# Substitutions in a minibinder against a CMP/dCMP-type deaminase domain-containing protein

The target was a CMP/dCMP-type deaminase domain-containing protein.

Target sequence: MERAWSTSDGTQELGTLFPGQLLSSDQSTAQFLLRHAVHQAREAVRKRSGGPFGAVIVRRLPAAIDESRQPLVEVVAVSHNRVLELQDPTAHAEMVATREAARHLQRRDLSDCELYTSCYPCPMCYCAVIWAKIPRFWYASESEDAAMAGFDDAKLHQHFRSSQGVVGLKEERVYLAEHQMPFKEYIEALRQGFTELY

Starting binder sequence: MLQLLVPDEDGEGALVVDIIPRSPSITREESLRVARRIARFVPRIAAENSLETQARLVLEEMAPLSPRYEIRARVRR

Predicted complex (target, then binder):
Amino acid sequence: MERAWSTSDGTQELGTLFPGQLLSSDQSTAQFLLRHAVHQAREAVRKRSGGPFGAVIVRRLPAAIDESRQPLVEVVAVSHNRVLELQDPTAHAEMVATREAARHLQRRDLSDCELYTSCYPCPMCYCAVIWAKIPRFWYASESEDAAMAGFDDAKLHQHFRSSQGVVGLKEERVYLAEHQMPFKEYIEALRQGFTELY
Amino acid sequence: MLQLLVPDEDGEGALVVDIIPRSPSITREESLRVARRIARFVPRIAAENSLETQARLVLEEMAPLSPRYEIRARVRR
Repeated sequence: MERAWSTSDGTQELGTLFPGQLLSSDQSTAQFLLRHAVHQAREAVRKRSGGPFGAVIVRRLPAAIDESRQPLVEVVAVSHNRVLELQDPTAHAEMVATREAARHLQRRDLSDCELYTSCYPCPMCYCAVIWAKIPRFWYASESEDAAMAGFDDAKLHQHFRSSQGVVGLKEERVYLAEHQMPFKEYIEALRQGFTELY
Repeated sequence: MLQLLVPDEDGEGALVVDIIPRSPSITREESLRVARRIARFVPRIAAENSLETQARLVLEEMAPLSPRYEIRARVRR
């Protein structure tokens, strides 16, 4: 038997979600999915994969015309922070989940998806959700909870709200005469149908 | 095969239903219609019944589908 959900004897293991499973879409499902995101956060710590953060992404399935408005969702990613495991400072739970969902669905547009994340996303992850076109996320813990555990992103949020940055990243612009050429070439490639806007 | 999970009211446990077509000619969309039928049925019985009873009632309700599908139901907590 496959071990996708730890089926040894079942007495000591929490049930796991895996891609392909279906659920009905209602309030109980949101709580269920968030509990699993929290479970993934705990797994990240237990496995030393990274910080205490987990995420689940589901895709809304199209309803049949004659359905009674009981839509289904399909699990397309079940992930946790892998920063330590991968030595990748950007491998946050939401980043891993959006990449896994896109790979599972074989597309970059996730506008039919919803994110369930254990903690409010940092600005990097928030922007990743926007780039993925995910229209809604659900969360359990607040950024303050993460800050109390040593994951304080308050300065990141302040930096992007301020007209003057508060993070000391140095920015240097250098003029290059050809600096517009990639954009001109992209526009022409769009006209020729060689590439696509996203 | 499709697997449908129907969480209980608190989201702590779920009814797990396996929908197993008996023939490769049965399409995913046909199996999804079965999943949707089960998803519509369970809320009608959930308030008065434990997850264990819901599993039994699902199997009874879906019994006419036995020639085309093997339906399994269990509780996960």

Every structure and binding outcome here was predicted, and none was measured.

## Trial 1: Leu5 to Phe and Gly11 to Leu

Once Leu5 to Phe and Gly11 to Leu were made, the predicted interaction was badly undermined. Leu5, on the binder's first strand, had paired its backbone with target Leu22 and rested against Gln21, Leu23 and Phe32. In the following binder loop, the Gly11 backbone had hydrogen-bonded to target Arg35. The variant could not be placed reliably, and either larger side chain might have been responsible. The starting design remained the template, the best design so far and the basis for the next trial.

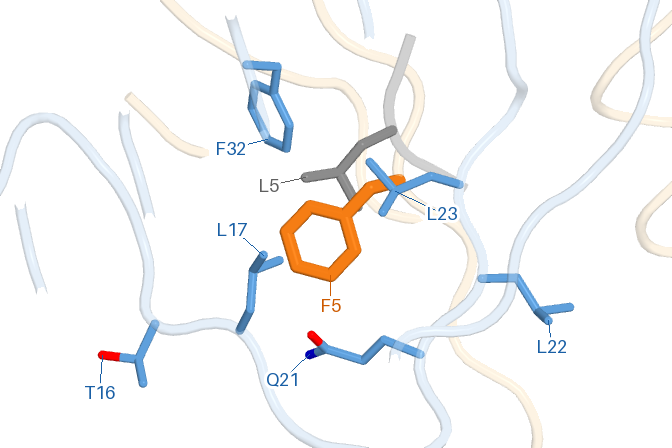
Leu5 to Phe, with the old side chain gray, the new one orange, and target residues including Gln21, Leu23 and Phe32 blue. In every panel, a dashed line is a polar contact in that particular model; the text goes by what most predictions agree on, which may be fewer bonds.

## Trial 2: Ala35 to Asp

Introduced into the binder's first helix, Ala35 to Asp was a major setback for predicted binding. The alanine had just grazed target Leu22 and Leu72, and with aspartate no convincing complex emerged. A carboxylate beside these leucines would probably shed water without finding a polar partner.

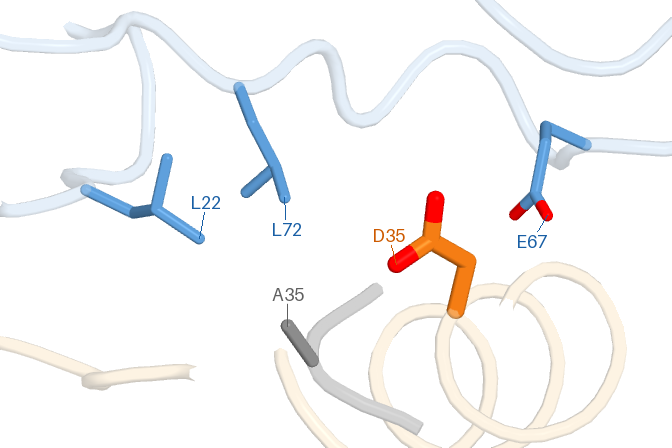
Ala35 to Asp, overlaid on the template's pose near target Leu22, Glu67 and Leu72.

## Trial 3: Pro7 to Leu and Gly11 to Trp

The variant with Pro7 to Leu and Gly11 to Trp lost predicted affinity. Pro7 had nestled among target Leu23, Ser28, Thr29 and Phe32, whereas leucine reached only Phe32. The tryptophan lay against target Phe32 and Arg35, but binder Asp8 and Glu9 lost their backbone hydrogen bonds to target Ser28, as did binder Asp10 to target Arg35. The added bulk apparently unseated the loop from the target helix.

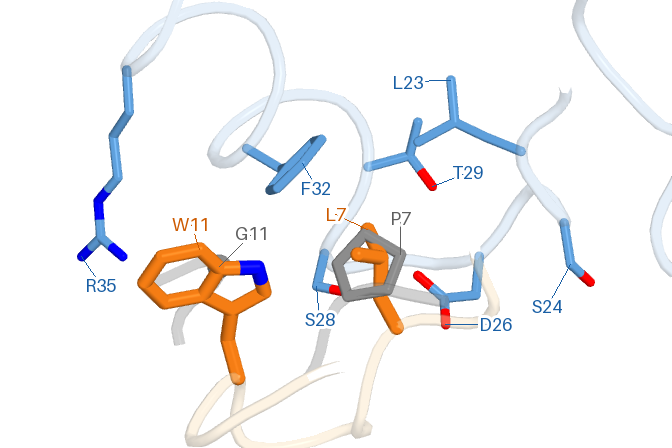
Pro7 to Leu and Gly11 to Trp, with target Leu23, Ser28, Thr29, Phe32 and Arg35.

## Trial 4: Gly11 to Glu and Glu12 to Asp

With Gly11 to Glu and Glu12 to Asp in place, the modelled interaction was much weaker. Asp12 kept the salt bridge to target Arg35 but not the packing of the longer glutamate, and Glu11 found no lasting partner. Binder Pro7 left target Thr29, and the loop's backbone bonds to target Ser28 disappeared. Loop shape seemed to matter more than extra negative charge near the arginine.

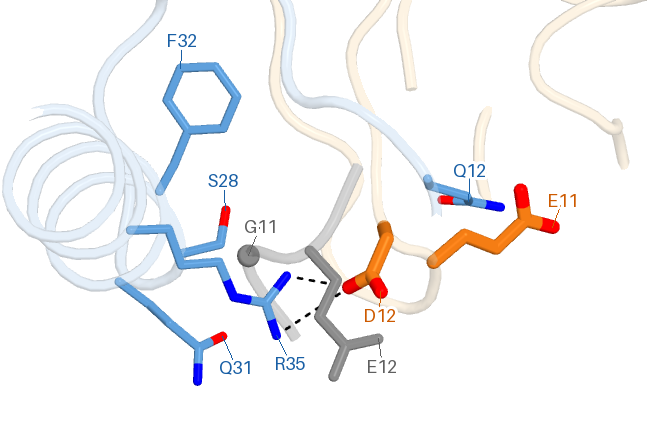
Gly11 to Glu and Glu12 to Asp, with target Ser28, Gln31, Phe32 and Arg35.

## Trial 5: Leu4 to Lys

Leu4 to Lys was a severe setback for computed binding. From the binder's first strand, Leu4 had leaned on target Leu22 and Leu23. The lysine variant had no dependable placement, plausibly because it brought a charge into the hydrophobic surface beside the strand pairing.

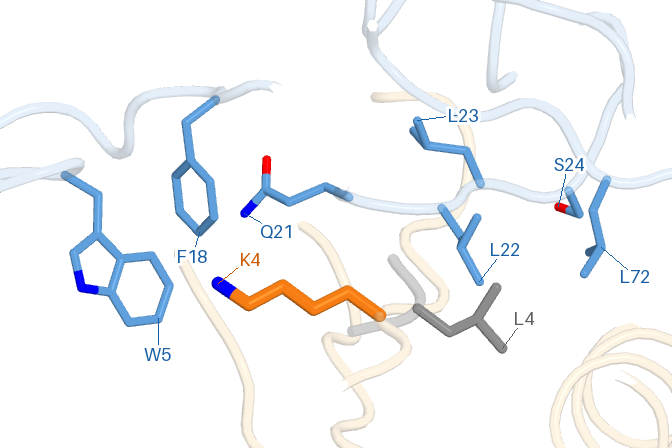
Leu4 to Lys, overlaid on the template's pose near target Leu22, Leu23 and Leu72.

## Trial 6: Arg76 to Asn

The Arg76 to Asn variant kept roughly the template's predicted affinity and was not carried forward. Arg76, on the binder's third strand, had lain against target Gly15, which the shorter asparagine only brushed. The arginine's contact appeared to contribute little.

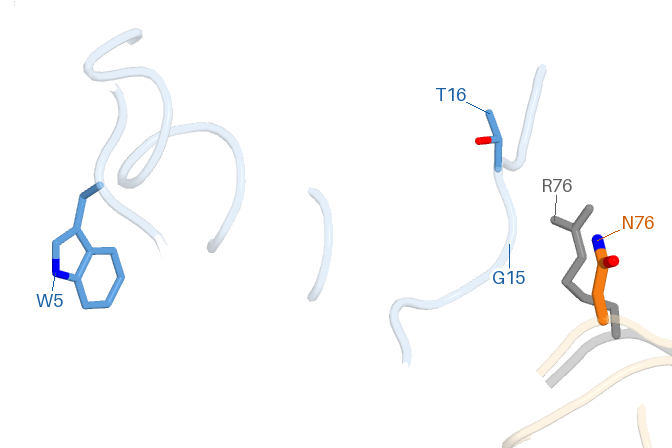
Arg76 to Asn, with target Trp5, Gly15 and Thr16.

## Trial 7: Leu5 to Ile and Ala35 to Leu

Once Leu5 to Ile and Ala35 to Leu were made, the predicted interaction was greatly weakened. Ile5 retained the leucine's contacts, and binder Leu35 now packed against target Leu22 and Leu72. However, binder Leu4 came off target Leu22, and binder Arg28 lost its salt bridge to target Glu74. A bulkier residue 35 may have wedged the helix away, although the branched isoleucine could also have been at fault.

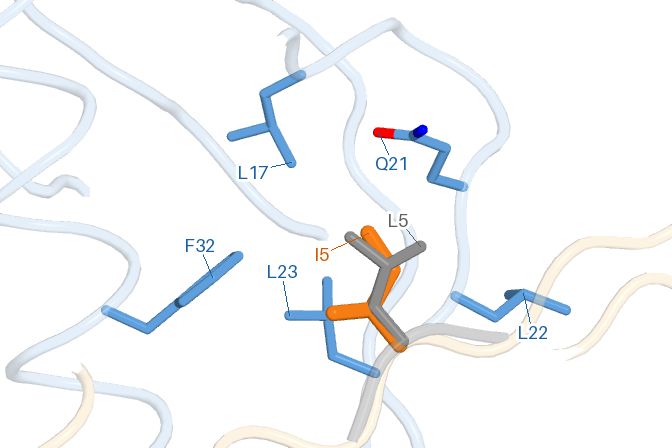
Leu5 to Ile, with target Gln21, Leu22, Leu23 and Phe32.

## Trial 8: Gly11 to Leu and Ala35 to Val

Introduced together, Gly11 to Leu and Ala35 to Val were a large setback for modelled binding. Both enlarged a small residue, one by target Arg35 and the other by target Leu22 and Leu72. Crowding was plausible at either site, but there was no trustworthy complex to inspect.

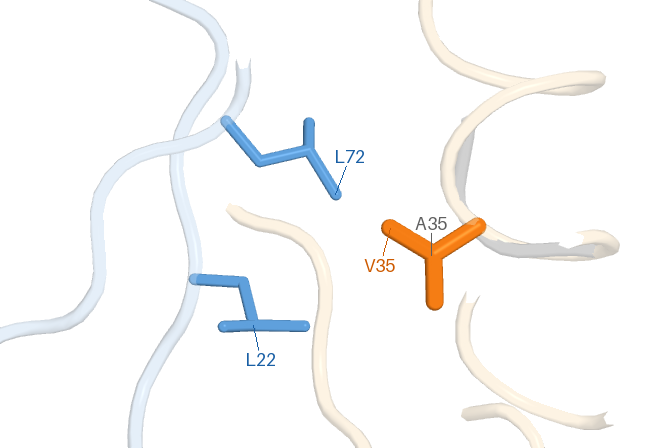
Ala35 to Val, overlaid on the template's pose beside target Leu22 and Leu72.

## Trial 9: Arg36 to Glu and Ala39 to Val

The variant with Arg36 to Glu and Ala39 to Val gained predicted affinity and became the template. Arg36, on the first helix, had bonded to the backbone of target Pro62 and lain along Glu67 and Leu72. Glutamate kept target Leu72, packed against Ala64 and Ile65, and hydrogen-bonded to Ser68 and the Ala64 backbone. Val39 settled onto target Ser24, Gln70 and Leu72, which alanine had hardly reached. A closer fit to the target loop and better filling at position 39 could both have helped.

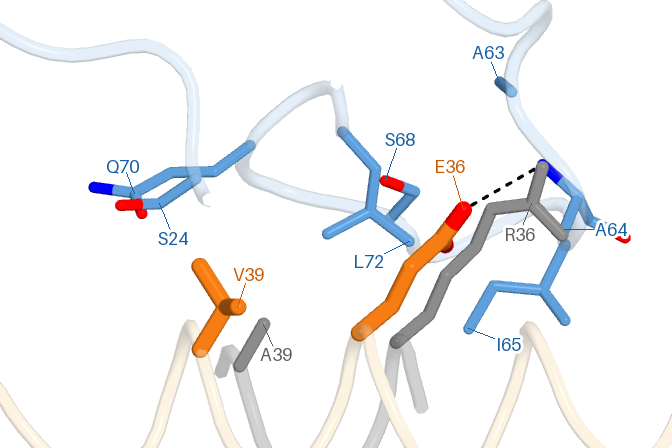
Arg36 to Glu and Ala39 to Val, with target Ser24, Ala64, Ile65, Ser68, Gln70 and Leu72.

## Trial 10: Glu9 to Asp and Arg28 to Lys

After Glu9 to Asp and Arg28 to Lys, the computed interaction was sharply undermined. Binder Glu9 had bonded through its backbone to target Ser28, and binder Arg28 had formed a salt bridge with target Glu74. Both charges were conserved, yet no reliable arrangement was found. Side-chain reach or geometry presumably mattered at one or both positions.

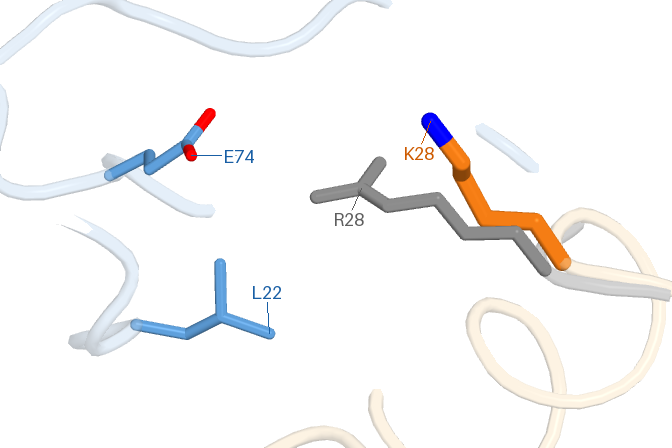
Arg28 to Lys, overlaid on the template's pose near target Leu22 and Glu74.

## Trial 11: Leu4 to Ile and Glu36 to Lys

Leu4 to Ile with Glu36 to Lys was a heavy setback for predicted binding. Ile4 held target Leu22 but lost Leu23. Lys36 kept only target Leu72, giving up the glutamate's hold on Ala64, Ile65 and Ser68. A new salt bridge from binder Arg40 to target Glu67 apparently could not offset the losses on strand and helix.

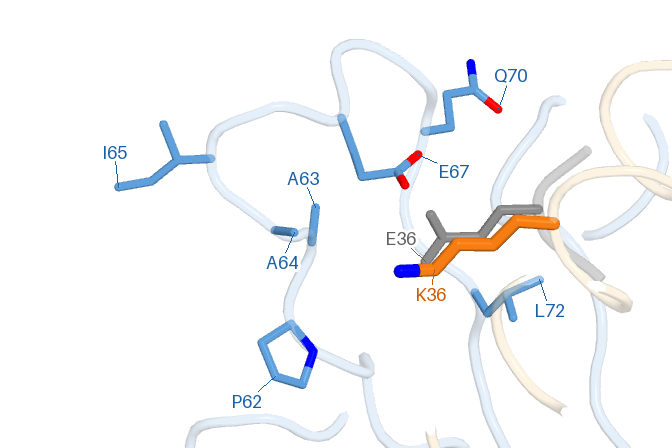
Glu36 to Lys, with target Ala64, Ile65, Glu67 and Leu72.

## Trial 12: Gly11 to Val

The Gly11 to Val variant lost a great deal of predicted affinity. Valine preserved the backbone bond to target Arg35 and added packing against Gln31, Phe32 and Arg35. Meanwhile, binder Pro7 lifted off target Ser28 and Thr29, and binder Asp8 lost its bond to that serine. This lone substitution echoed the tryptophan and glutamate variants, suggesting that the loop needed glycine's small size or backbone freedom to seat itself.

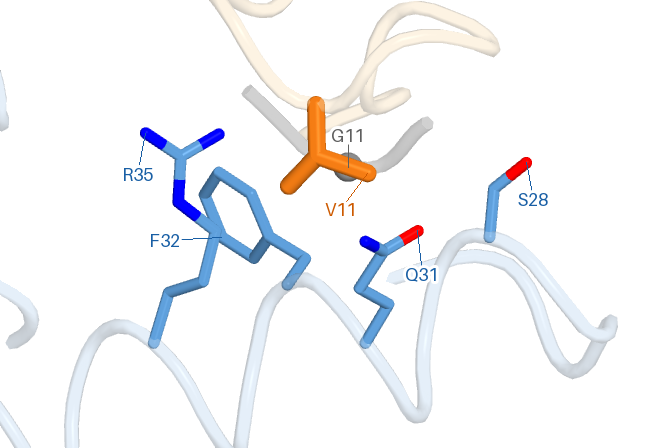
Gly11 to Val, with target Ser28, Gln31, Phe32 and Arg35.

## Trial 13: Arg76 to Leu and Arg77 to Asn

Once Arg76 to Leu and Arg77 to Asn were made, the modelled interaction was essentially preserved, and the template stayed. In this template, Arg76 touched target Gly15 and hydrogen-bonded to the Thr16 backbone, while leucine kept only Gly15. Asn77 gave up an already marginal contact. These losses were perhaps minor, or balanced by a new salt bridge between binder Glu36 and target Arg69.

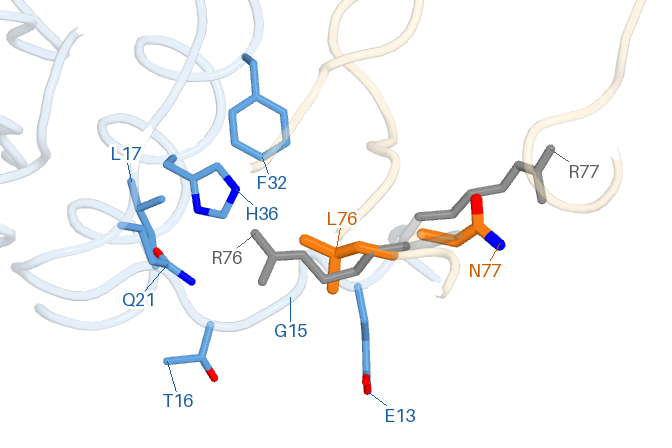
Arg76 to Leu and Arg77 to Asn, with target Gly15, Thr16 and Phe32.

## Trial 14: Glu29 to Asp

On the binder's first helix, Glu29 to Asp was neutral for predicted binding and was not kept. Glutamate had only skimmed target Ala64, and aspartate made no persistent contact, so there was probably little to lose.

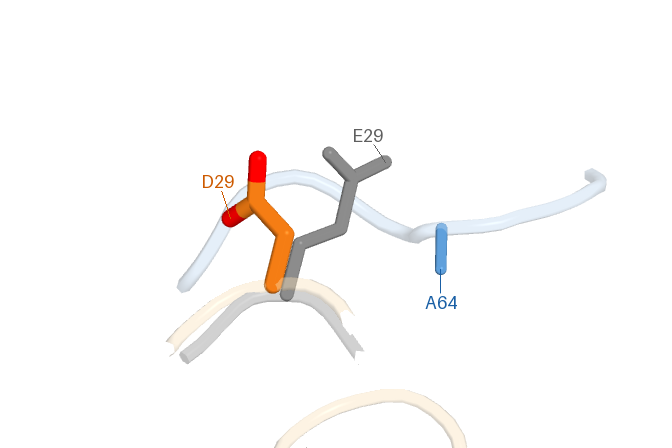
Glu29 to Asp, with target Ala64.

## Trial 15: Arg76 to Met

The Arg76 to Met variant gained computed affinity and became the template. Methionine gave up the hydrogen bond to target Thr16 but packed against Gly15, Thr16 and Phe32. Neither asparagine nor leucine had engaged Phe32, so a long, flexible, nonpolar side chain seemed to suit the site. Contacts also shifted elsewhere and may have contributed: binder Arg33 and Glu36 left target Ala64, and binder Glu29 formed a salt bridge with target Arg69.

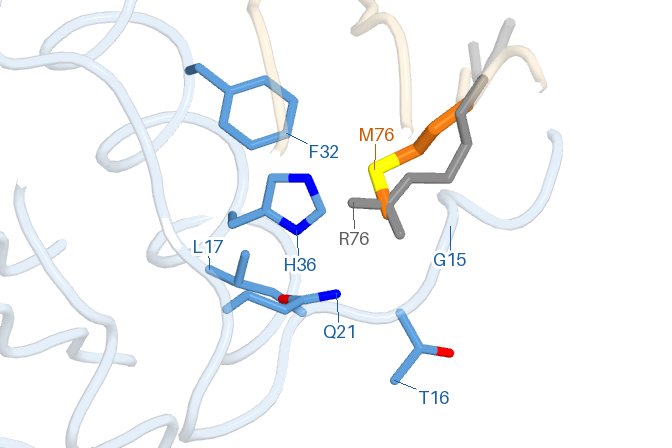
Arg76 to Met, with target Gly15, Thr16, Leu17 and Phe32.

## Trial 16: Glu9 to Ser and Glu12 to Arg

With Glu9 to Ser and Glu12 to Arg, the predicted interaction stayed about as strong, and the template was retained. Ser9 kept the hydrogen bond to target Ser28, which ran through the binder backbone. Arg12 still lay against target Arg35, but like charges replaced the salt bridge, and binder Gly11 lost its bond to that arginine. The contacts did not explain why this cost so little.

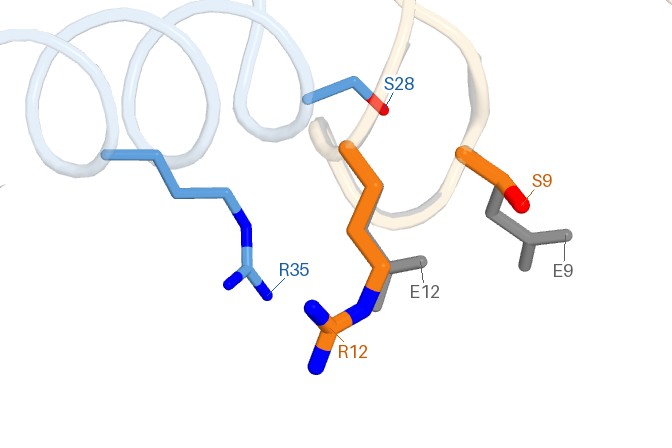
Glu9 to Ser and Glu12 to Arg near target Ser28 and Arg35, with the old binder overlaid on the new pose.

## Trial 17: Glu12 to Arg and Ala46 to Ser

Introduced together, Glu12 to Arg and Ala46 to Ser were neutral for modelled binding, and neither was adopted. Binder residue 46 had no stable target contact in either form. Arg12 again kept its packing on target Arg35 without the salt bridge, suggesting that this charge pair was dispensable.

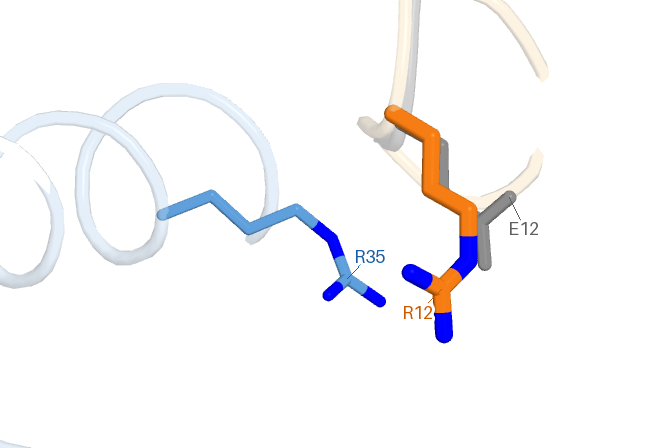
Glu12 to Arg, with target Arg35.

## Trial 18: Glu36 to Lys

The Glu36 to Lys variant lost predicted affinity. In this template, Glu36 rested against target Arg69, Gln70 and Leu72 and formed a salt bridge with Arg69. Lysine kept only Leu72, and binder Glu29 also lost its bridge to target Arg69. Together with trials 9 and 11, this suggested that the target loop preferred an acidic residue here to a basic one.

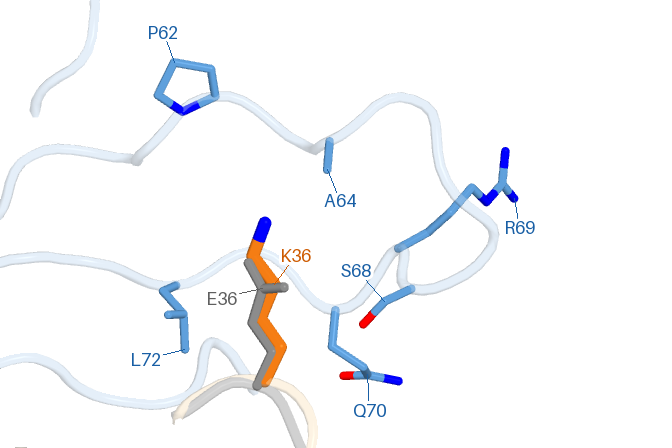
Glu36 to Lys, with target Ser68, Arg69, Gln70 and Leu72.

## The final design and what the target wanted

The best design by prediction came from trial 15 and carried Arg36 to Glu, Ala39 to Val and Arg76 to Met. It was predicted to bind better than the starting design, through a confidently modelled interface.

Final binder sequence: MLQLLVPDEDGEGALVVDIIPRSPSITREESLRVAERIVRFVPRIAAENSLETQARLVLEEMAPLSPRYEIRARVMR

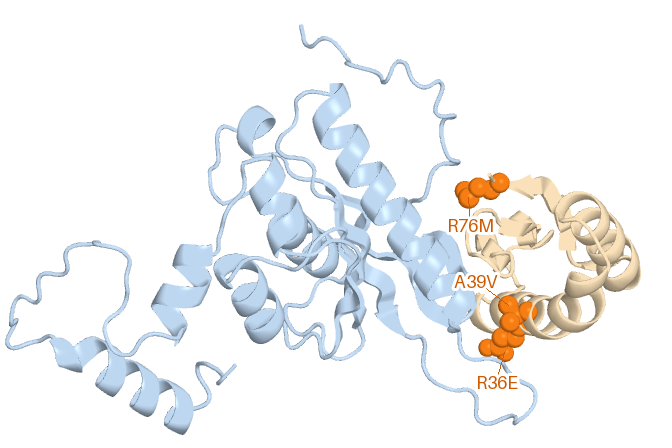
The final complex, with the target pale blue, the binder pale orange and the substituted side chains as orange spheres.

The predictions favored a binder strand paired with target Leu22 through the backbones of Gln3 and Leu5. Around it, nonpolar binder residues Leu2, Leu4, Leu5, Pro7 and Ala14 covered target Leu22, Leu23 and Phe32. They also favored glycine at binder position 11, which appeared to let the loop backbone meet target Ser28 and Arg35. The charge at binder positions 9 and 12 mattered much less.

On the binder helix, the favored combination was a small Ala35, an acidic Glu36 facing the target loop around Arg69, and a compact, nonpolar Val39 against target Ser24 and Gln70, although the valine was never tested alone. At binder position 76, the predictions preferred methionine, which reached target Phe32.

They argued against lysine at binder positions 4 and 36, aspartate at 35, and every replacement tried for Gly11. Changes to binder Leu5, Pro7 and Arg28, and larger nonpolar residues at 35, fared poorly too, but were tried only in pairs. Added packing did not pay in these models when it came at the expense of the contacts made by the first strand and its loop.